# Reading a nanobody interface with a yippee-like protein

A strand-borne methionine, among aromatic and aliphatic side chains, marked this site on protein yippee-like 1 isoform X1 from Erythranthe guttata. The binder was a 115-residue nanobody. All structures and outcomes here were computed, and none was measured in a lab.

Target: MEGPSLVCYEQNKDTRFFVCRHCKTHLSLYSEMLYRYPTSHVAIFGSMVNVDLLSDKHPIEPGETSAAAFCINCESQVGYKFIALRLETYALKTGRFMVDTSELLFWNGNHMVYADSGVPVQNA

Starting nanobody: QVQLQESGGGLVQPGGSLRLSCAASGSTRWILDFGWYRQPPGKQREWVATITIFGKIDYADSVKGRFAISRDNAKNTVYLQMNDLKPEDTAVYYCNAEGFEGESWGQGTQVTVSS

Numbering is sequential along each chain, without an antibody scheme. Each round edited the incumbent, the best design so far, and only predicted improvements were kept.

## The acidic loop and the hydrophobic strands

Round 1 put valine in place of Arg29. This CDR1 arginine had formed a salt bridge with target Glu64, lain against Glu61 and hydrogen-bonded to the Leu87 backbone. As a result of the edit, predicted affinity fell sharply. Valine only grazed Glu61, probably because a short hydrocarbon offered neither the reach nor the charge for this acidic loop.

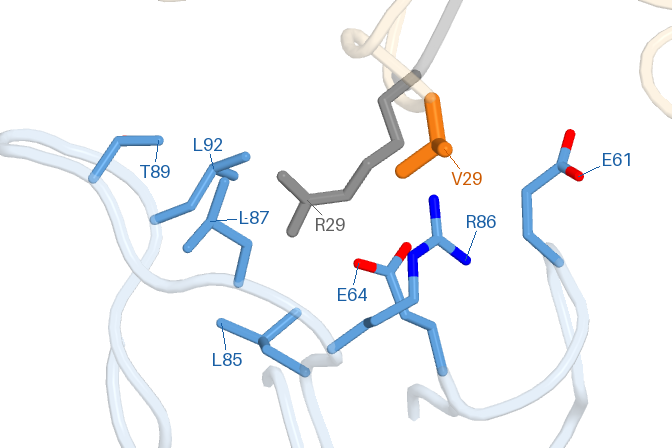
Valine (orange) in place of Arg29 (gray), with target residues including Glu61, Glu64 and Leu87 in blue. Only one of the repeated predictions is pictured each time, with dashes for its possible hydrogen bonds; the text counts only contacts that most of the models share.

Round 2 combined histidine in place of Phe54 (CDR2) with leucine in place of Phe100 (CDR3). The first ring had covered target Val42, Tyr80 and Met98 through Asp100, the second Tyr37, Ile44 and Leu92. Against the target, the variant was predicted to perform far worse than the incumbent. No reliable binding arrangement emerged, so contacts could not apportion the blame.

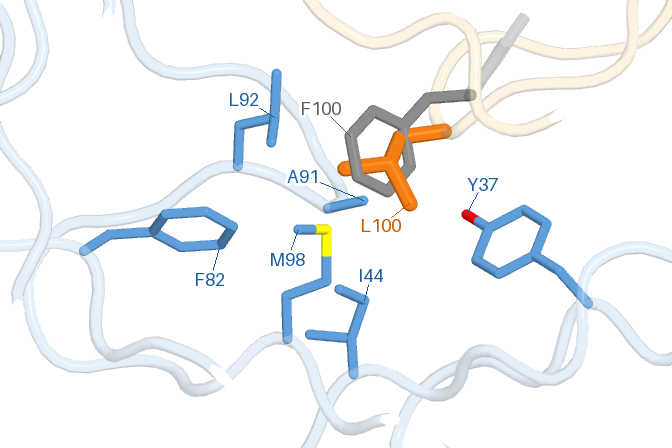
Leucine in place of Phe100, with target Tyr37, Ile44 and Leu92.

## CDR1 and the rim of the site

Round 3 tried asparagine in place of Asp33, which had touched and hydrogen-bonded to target Ser40. The modelled variant looked like a better binder and became the incumbent. Asparagine kept both interactions, while binder Phe100 gained contact with target Met98. A neutral partner for the serine may have been cheaper to bury than a carboxylate.

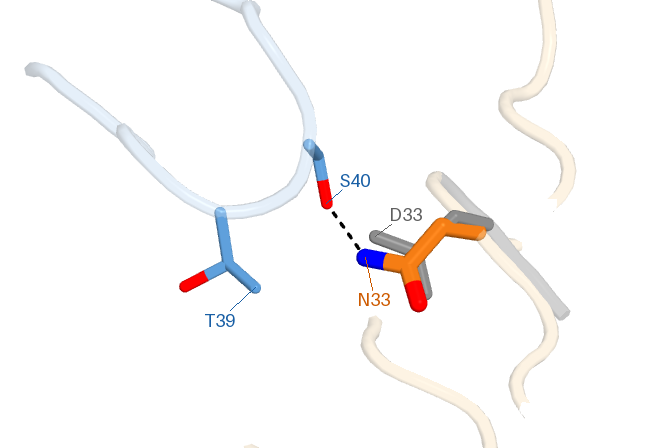
Asparagine in place of Asp33, with target Thr39 and Ser40.

Round 4 placed tyrosine in place of Trp30, which had rested on target Ile60, Phe82, Leu92 and Met98. The prediction: a better binder, so Tyr30 stayed. It traded Met98 for Glu61 and hydrogen-bonded to Glu64, while binder Phe100 shifted from target Met98 to Ala91. Possibly something less bulky than an indole fitted more comfortably here.

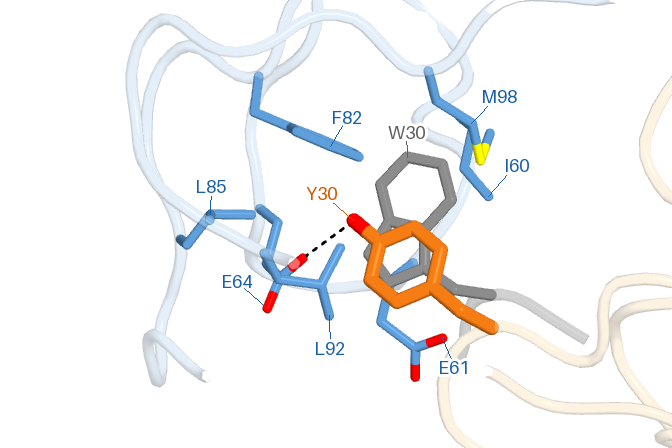
Tyrosine in place of Trp30, with target Ile60, Glu61, Glu64 and Phe82.

Round 5 paired serine in place of Asn33, the partner of target Ser40, with arginine in place of Asp58, a CDR2 residue without lasting contacts. Computed affinity increased as a result, and both were carried forward. Ser33 preserved the hydrogen bond and Arg58 reached target His41, though binder Leu32 left Ser40. Either the smaller polar residue or the added contact could have helped.

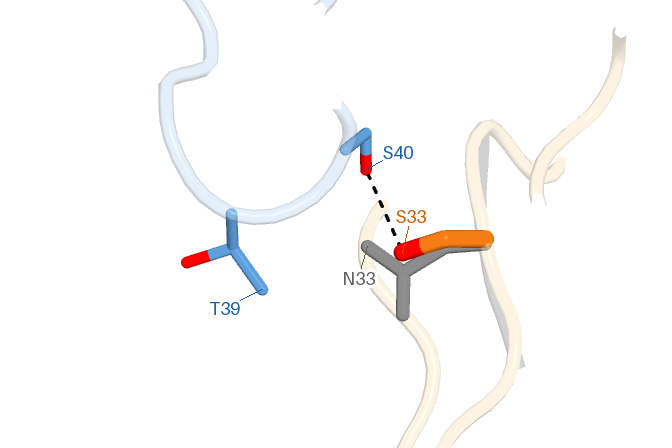
Serine in place of Asn33, with target Thr39 and Ser40.

Round 6 tested tryptophan in place of Glu101, a CDR3 residue with no consistent target partner. The modelled variant performed on par with the incumbent. Binder Glu98 picked up target Thr39, but tryptophan found no stable contact, which likely explained its lack of effect.

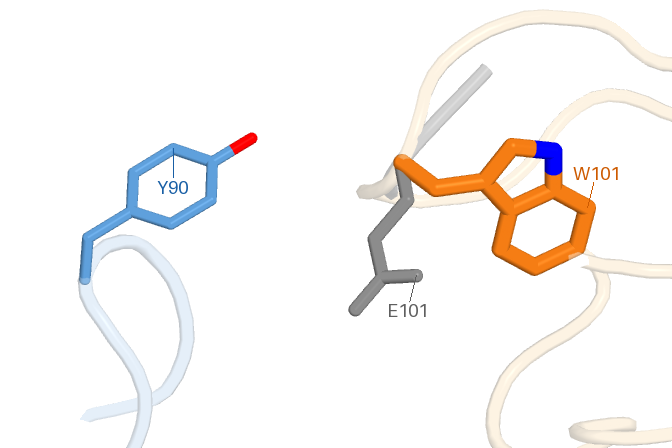
Tryptophan in place of Glu101, with target Tyr90.

Round 7 introduced proline in place of Tyr30 and isoleucine in place of Thr50. The tyrosine had engaged target Ile60, Glu61, Glu64, Phe82 and Leu92, while the CDR2 threonine had skimmed Thr39. In the prediction, the variant looked like neither a better nor a worse binder. Pro30 retained only Ile60, Ile50 met Thr39, and Ser33 lost its hydrogen bond. Binder Arg29 may have compensated by salt-bridging to target Glu61 and reaching Leu92.

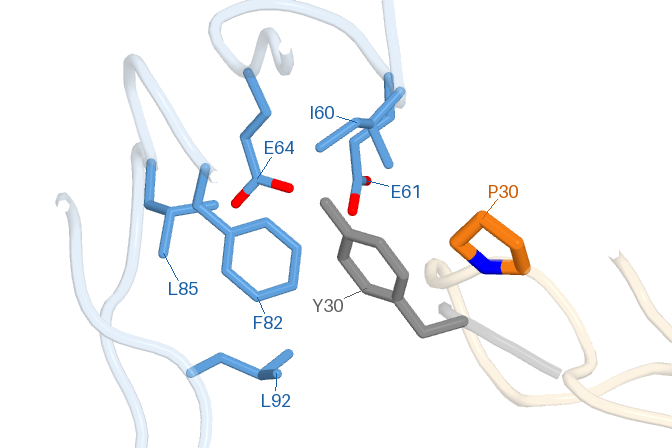
Proline in place of Tyr30, with target Ile60, Glu61, Phe82 and Leu92.

## The central strands and their polar flanks

Round 8 put leucine in place of Phe54, whose ring had spanned target Val42, Tyr80, Met98, Val99 and Asp100. The computed verdict: a worse binder. Leucine held only Tyr80 and Asp100, suggesting that this patch needed a broad, flat side chain as well as hydrophobicity.

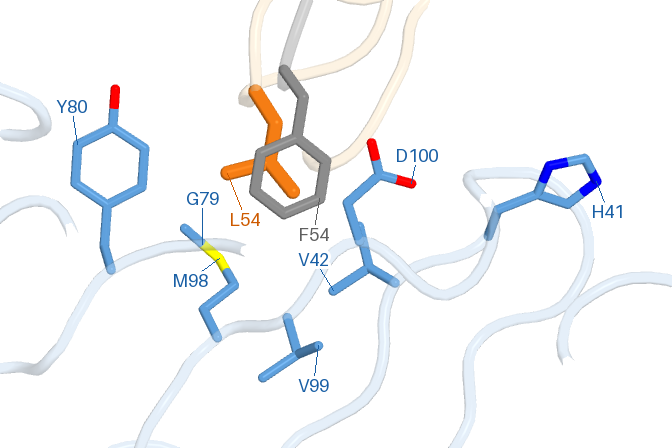
Leucine in place of Phe54, with target Val42, Tyr80 and Met98.

Round 9 tried leucine in place of the binder's Glu103, a CDR3 residue hydrogen-bonded to target Thr39. Predicted affinity held. Leucine leaned on the same threonine, apparently an even exchange of polar for nonpolar contact.

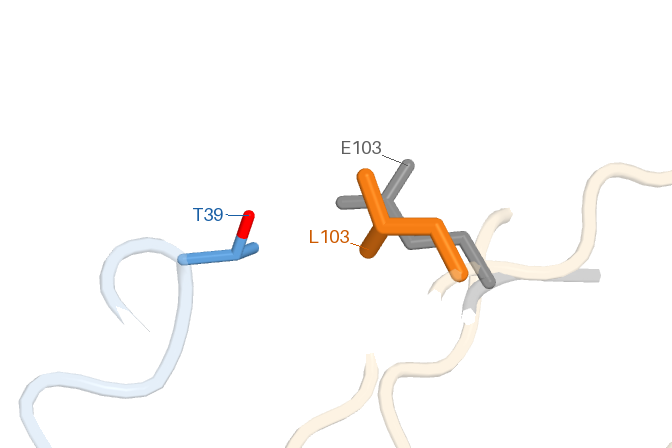
Leucine in place of binder Glu103, with target Thr39.

Round 10 brought serine in place of Lys56 in CDR2, which had formed salt bridges with target Asp100 and Glu103 and a hydrogen bond with Ser102. The variant was expected to perform worse than the incumbent. Serine merely brushed Asp100 and Ser102, and leaving the acidic pair without a countercharge was the likely cost.

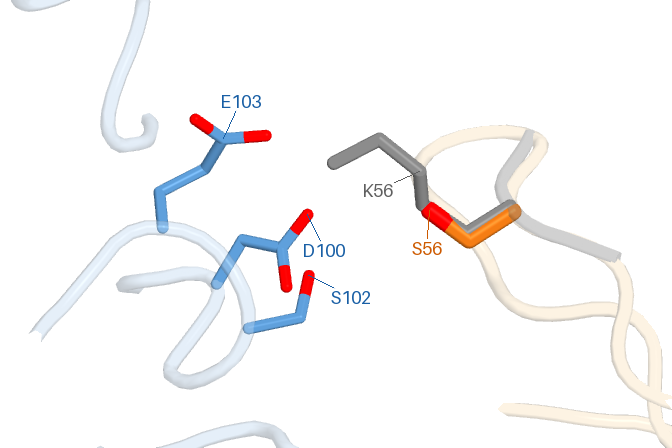
Serine in place of Lys56, with target Asp100, Ser102 and Glu103.

Round 11 combined serine in place of Arg29, the partner of target Glu61, Glu64 and Leu87, with valine in place of Leu32, which had touched target Tyr37 and Val42. The modelled variant looked like a far worse binder. Ser29 hydrogen-bonded to Glu61, but the salt bridge vanished, and binder Tyr30 and Ser33 each lost a hydrogen bond. Val32 kept leucine's partners and added target Met98. Round 1 made the missing arginine the likelier cause, though these edits were not separated.

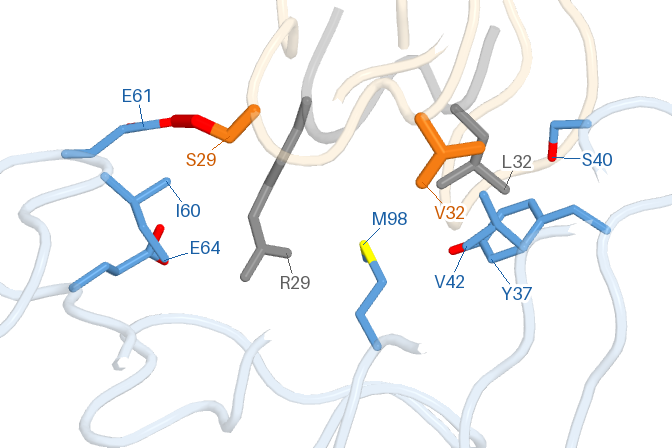
Serine in place of Arg29 and valine in place of Leu32, with target Tyr37, Val42, Glu61 and Glu64.

Round 12 tested isoleucine in place of Phe54, the ring over target Val42, Tyr80 and Met98 through Asp100. The prediction: a much worse binder. Isoleucine kept Tyr80 and Asp100 but exchanged the rest for Gln77 and Gly79, while binder Tyr30 and Ser33 lost hydrogen bonds. Its branching near the backbone may have unsettled the wider interface more than leucine had.

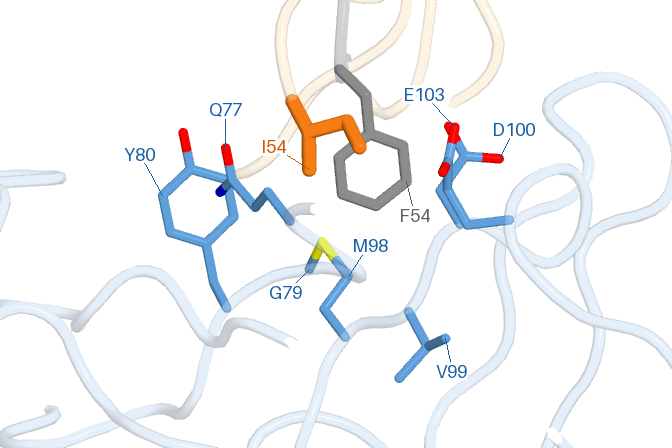
Isoleucine in place of Phe54, with target Gln77, Gly79, Tyr80 and Asp100.

## Around target Tyr37, Thr39 and Ser40

Round 13 put proline in place of Ser33, which had hydrogen-bonded to target Ser40. As a result, computed affinity dropped steeply. Proline still touched Ser40 but made no hydrogen bond, and binder Glu98 lost its bond to that serine's backbone. Since round 7 had tolerated losing the Ser33 bond, proline's rigidity or missing backbone NH probably contributed.

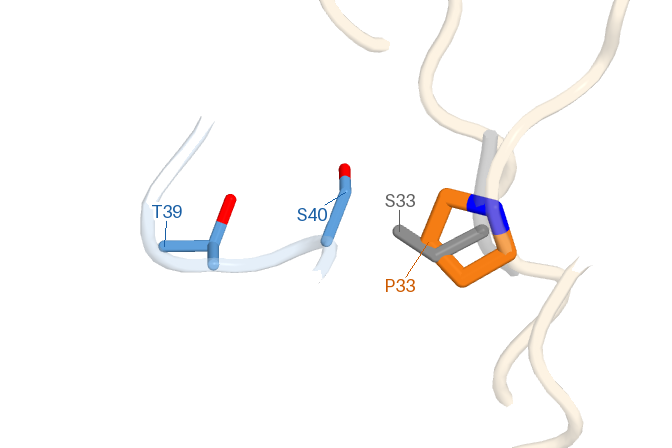
Proline in place of Ser33, with target Thr39 and Ser40.

Round 14 tried tyrosine in place of Glu98 in CDR3, which had contacted target Tyr37 and hydrogen-bonded to Ser40. The variant's predicted performance matched the incumbent's. Tyrosine settled against target Thr39 instead, so the glutamate's bonds seemed replaceable.

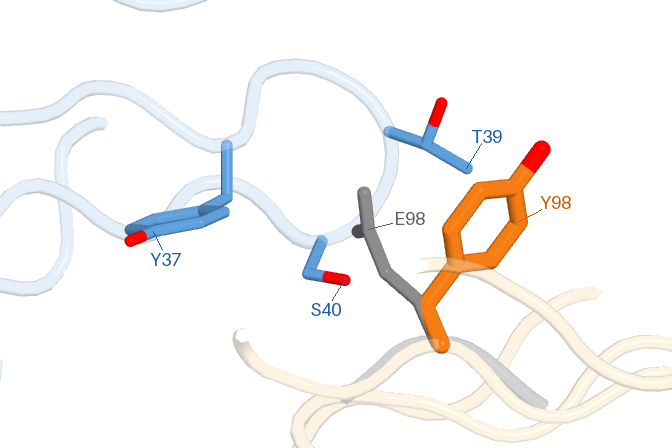
Tyrosine in place of Glu98, with target Tyr37, Thr39 and Ser40.

Round 15 isolated isoleucine in place of Thr50, which had scarcely reached target Thr39. The modelled binder looked no better and no worse. Isoleucine made fuller contact with Thr39 to little apparent benefit, suggesting that Pro30 had also been roughly neutral in round 7.

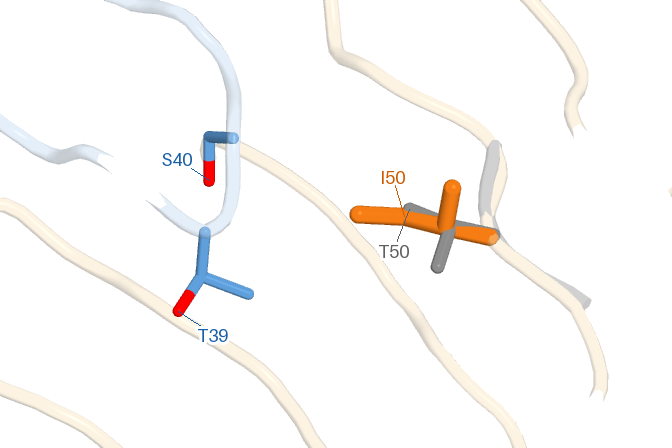
Isoleucine in place of Thr50, with target Thr39 and Ser40.

Round 16 introduced glycine in place of Phe100, which had nestled among target Tyr37, Ile44, Ala91 and Leu92. The computed outcome: a worse binder. Glycine offered only a backbone hydrogen bond to Tyr37, presumably too little to repay the lost hydrophobic cover.

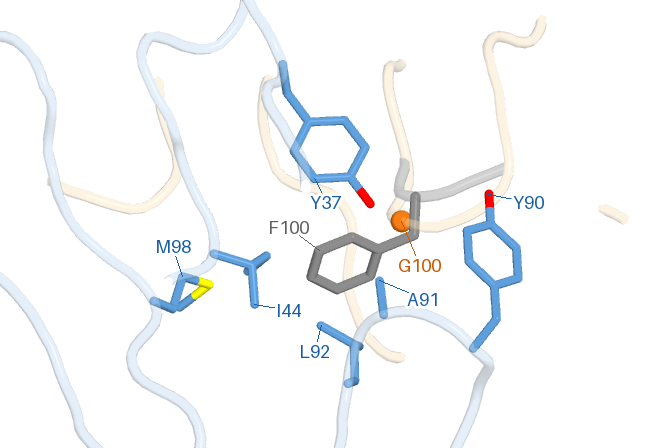
Glycine in place of Phe100, with target Tyr37, Ile44, Ala91 and Leu92.

Round 17 paired asparagine in place of Glu98, the partner of target Tyr37 and Ser40, with leucine in place of Gly99, which had grazed Tyr37. Expected affinity was unchanged. Asn98 met target Thr39, Leu99 still hardly reached Tyr37, and binder Thr52 left Ser40. Neither edited position appeared to bear much load.

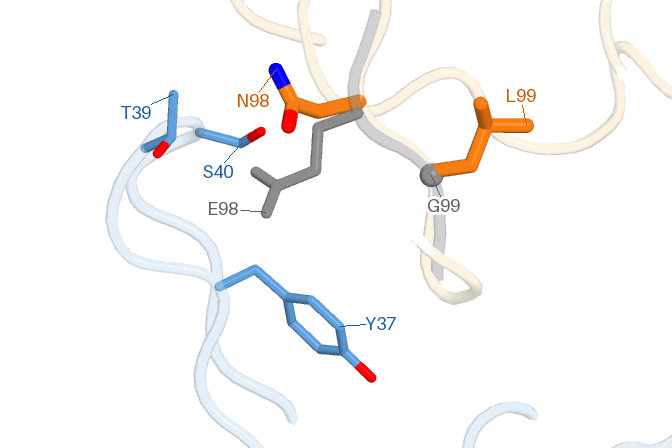
Asparagine in place of Glu98 and leucine in place of Gly99, with target Tyr37, Thr39 and Ser40.

Round 18 combined methionine in place of Leu32, which had lain on target Tyr37 and Val42, with glycine in place of Ser33, the partner of Ser40. The variant was predicted to perform level with the incumbent. Met32 added target Met98, and Gly33 bonded to Ser40 through its own backbone. Binder Phe100 lost target Ile44 and Ala91 but gained a backbone bond to Tyr37, so gains and losses plausibly cancelled.

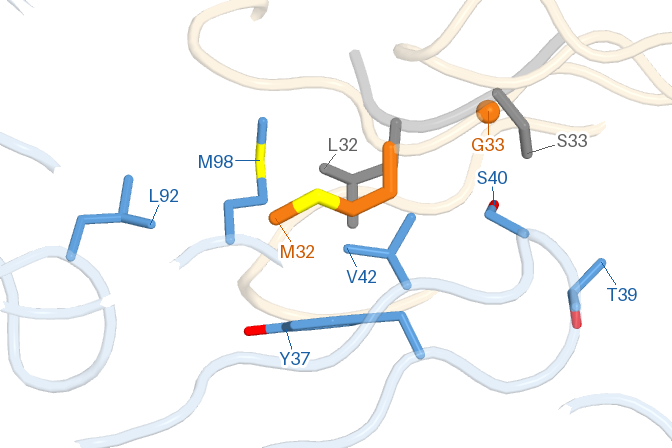
Methionine in place of Leu32 and glycine in place of Ser33, with target Tyr37, Ser40, Val42 and Met98.

## The whole interface

The best design came from round 5, with tyrosine in place of Trp30, serine in place of Asp33 and arginine in place of Asp58. Its interface was confidently modelled, and it was predicted to bind far better than the start.

Final nanobody: QVQLQESGGGLVQPGGSLRLSCAASGSTRYILSFGWYRQPPGKQREWVATITIFGKIRYADSVKGRFAISRDNAKNTVYLQMNDLKPEDTAVYYCNAEGFEGESWGQGTQVTVSS

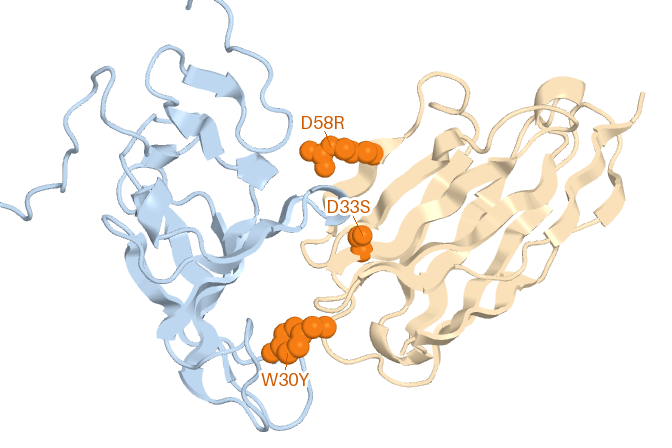
The final complex, with the target pale blue, the binder pale orange and side chains that differ from the start as orange spheres.

The predictions favored a binder with two aromatic rings, Phe54 and Phe100, on the hydrophobic strands, and two long cations on the acidic flanks: Arg29 at target Glu64, and Lys56 at target Asp100 and Glu103. They preferred tyrosine to tryptophan at binder position 30 and a small, neutral hydrogen-bonding residue at 33. Arg58 beside target His41 was favored together with Ser33 but never tested alone.

They disfavored short, uncharged residues at binder positions 29 and 56, aliphatic replacements at 54, glycine at 100 and proline at 33. The edits tried at 50, 98, 99, 101 and 103 were tolerated but brought no predicted gain.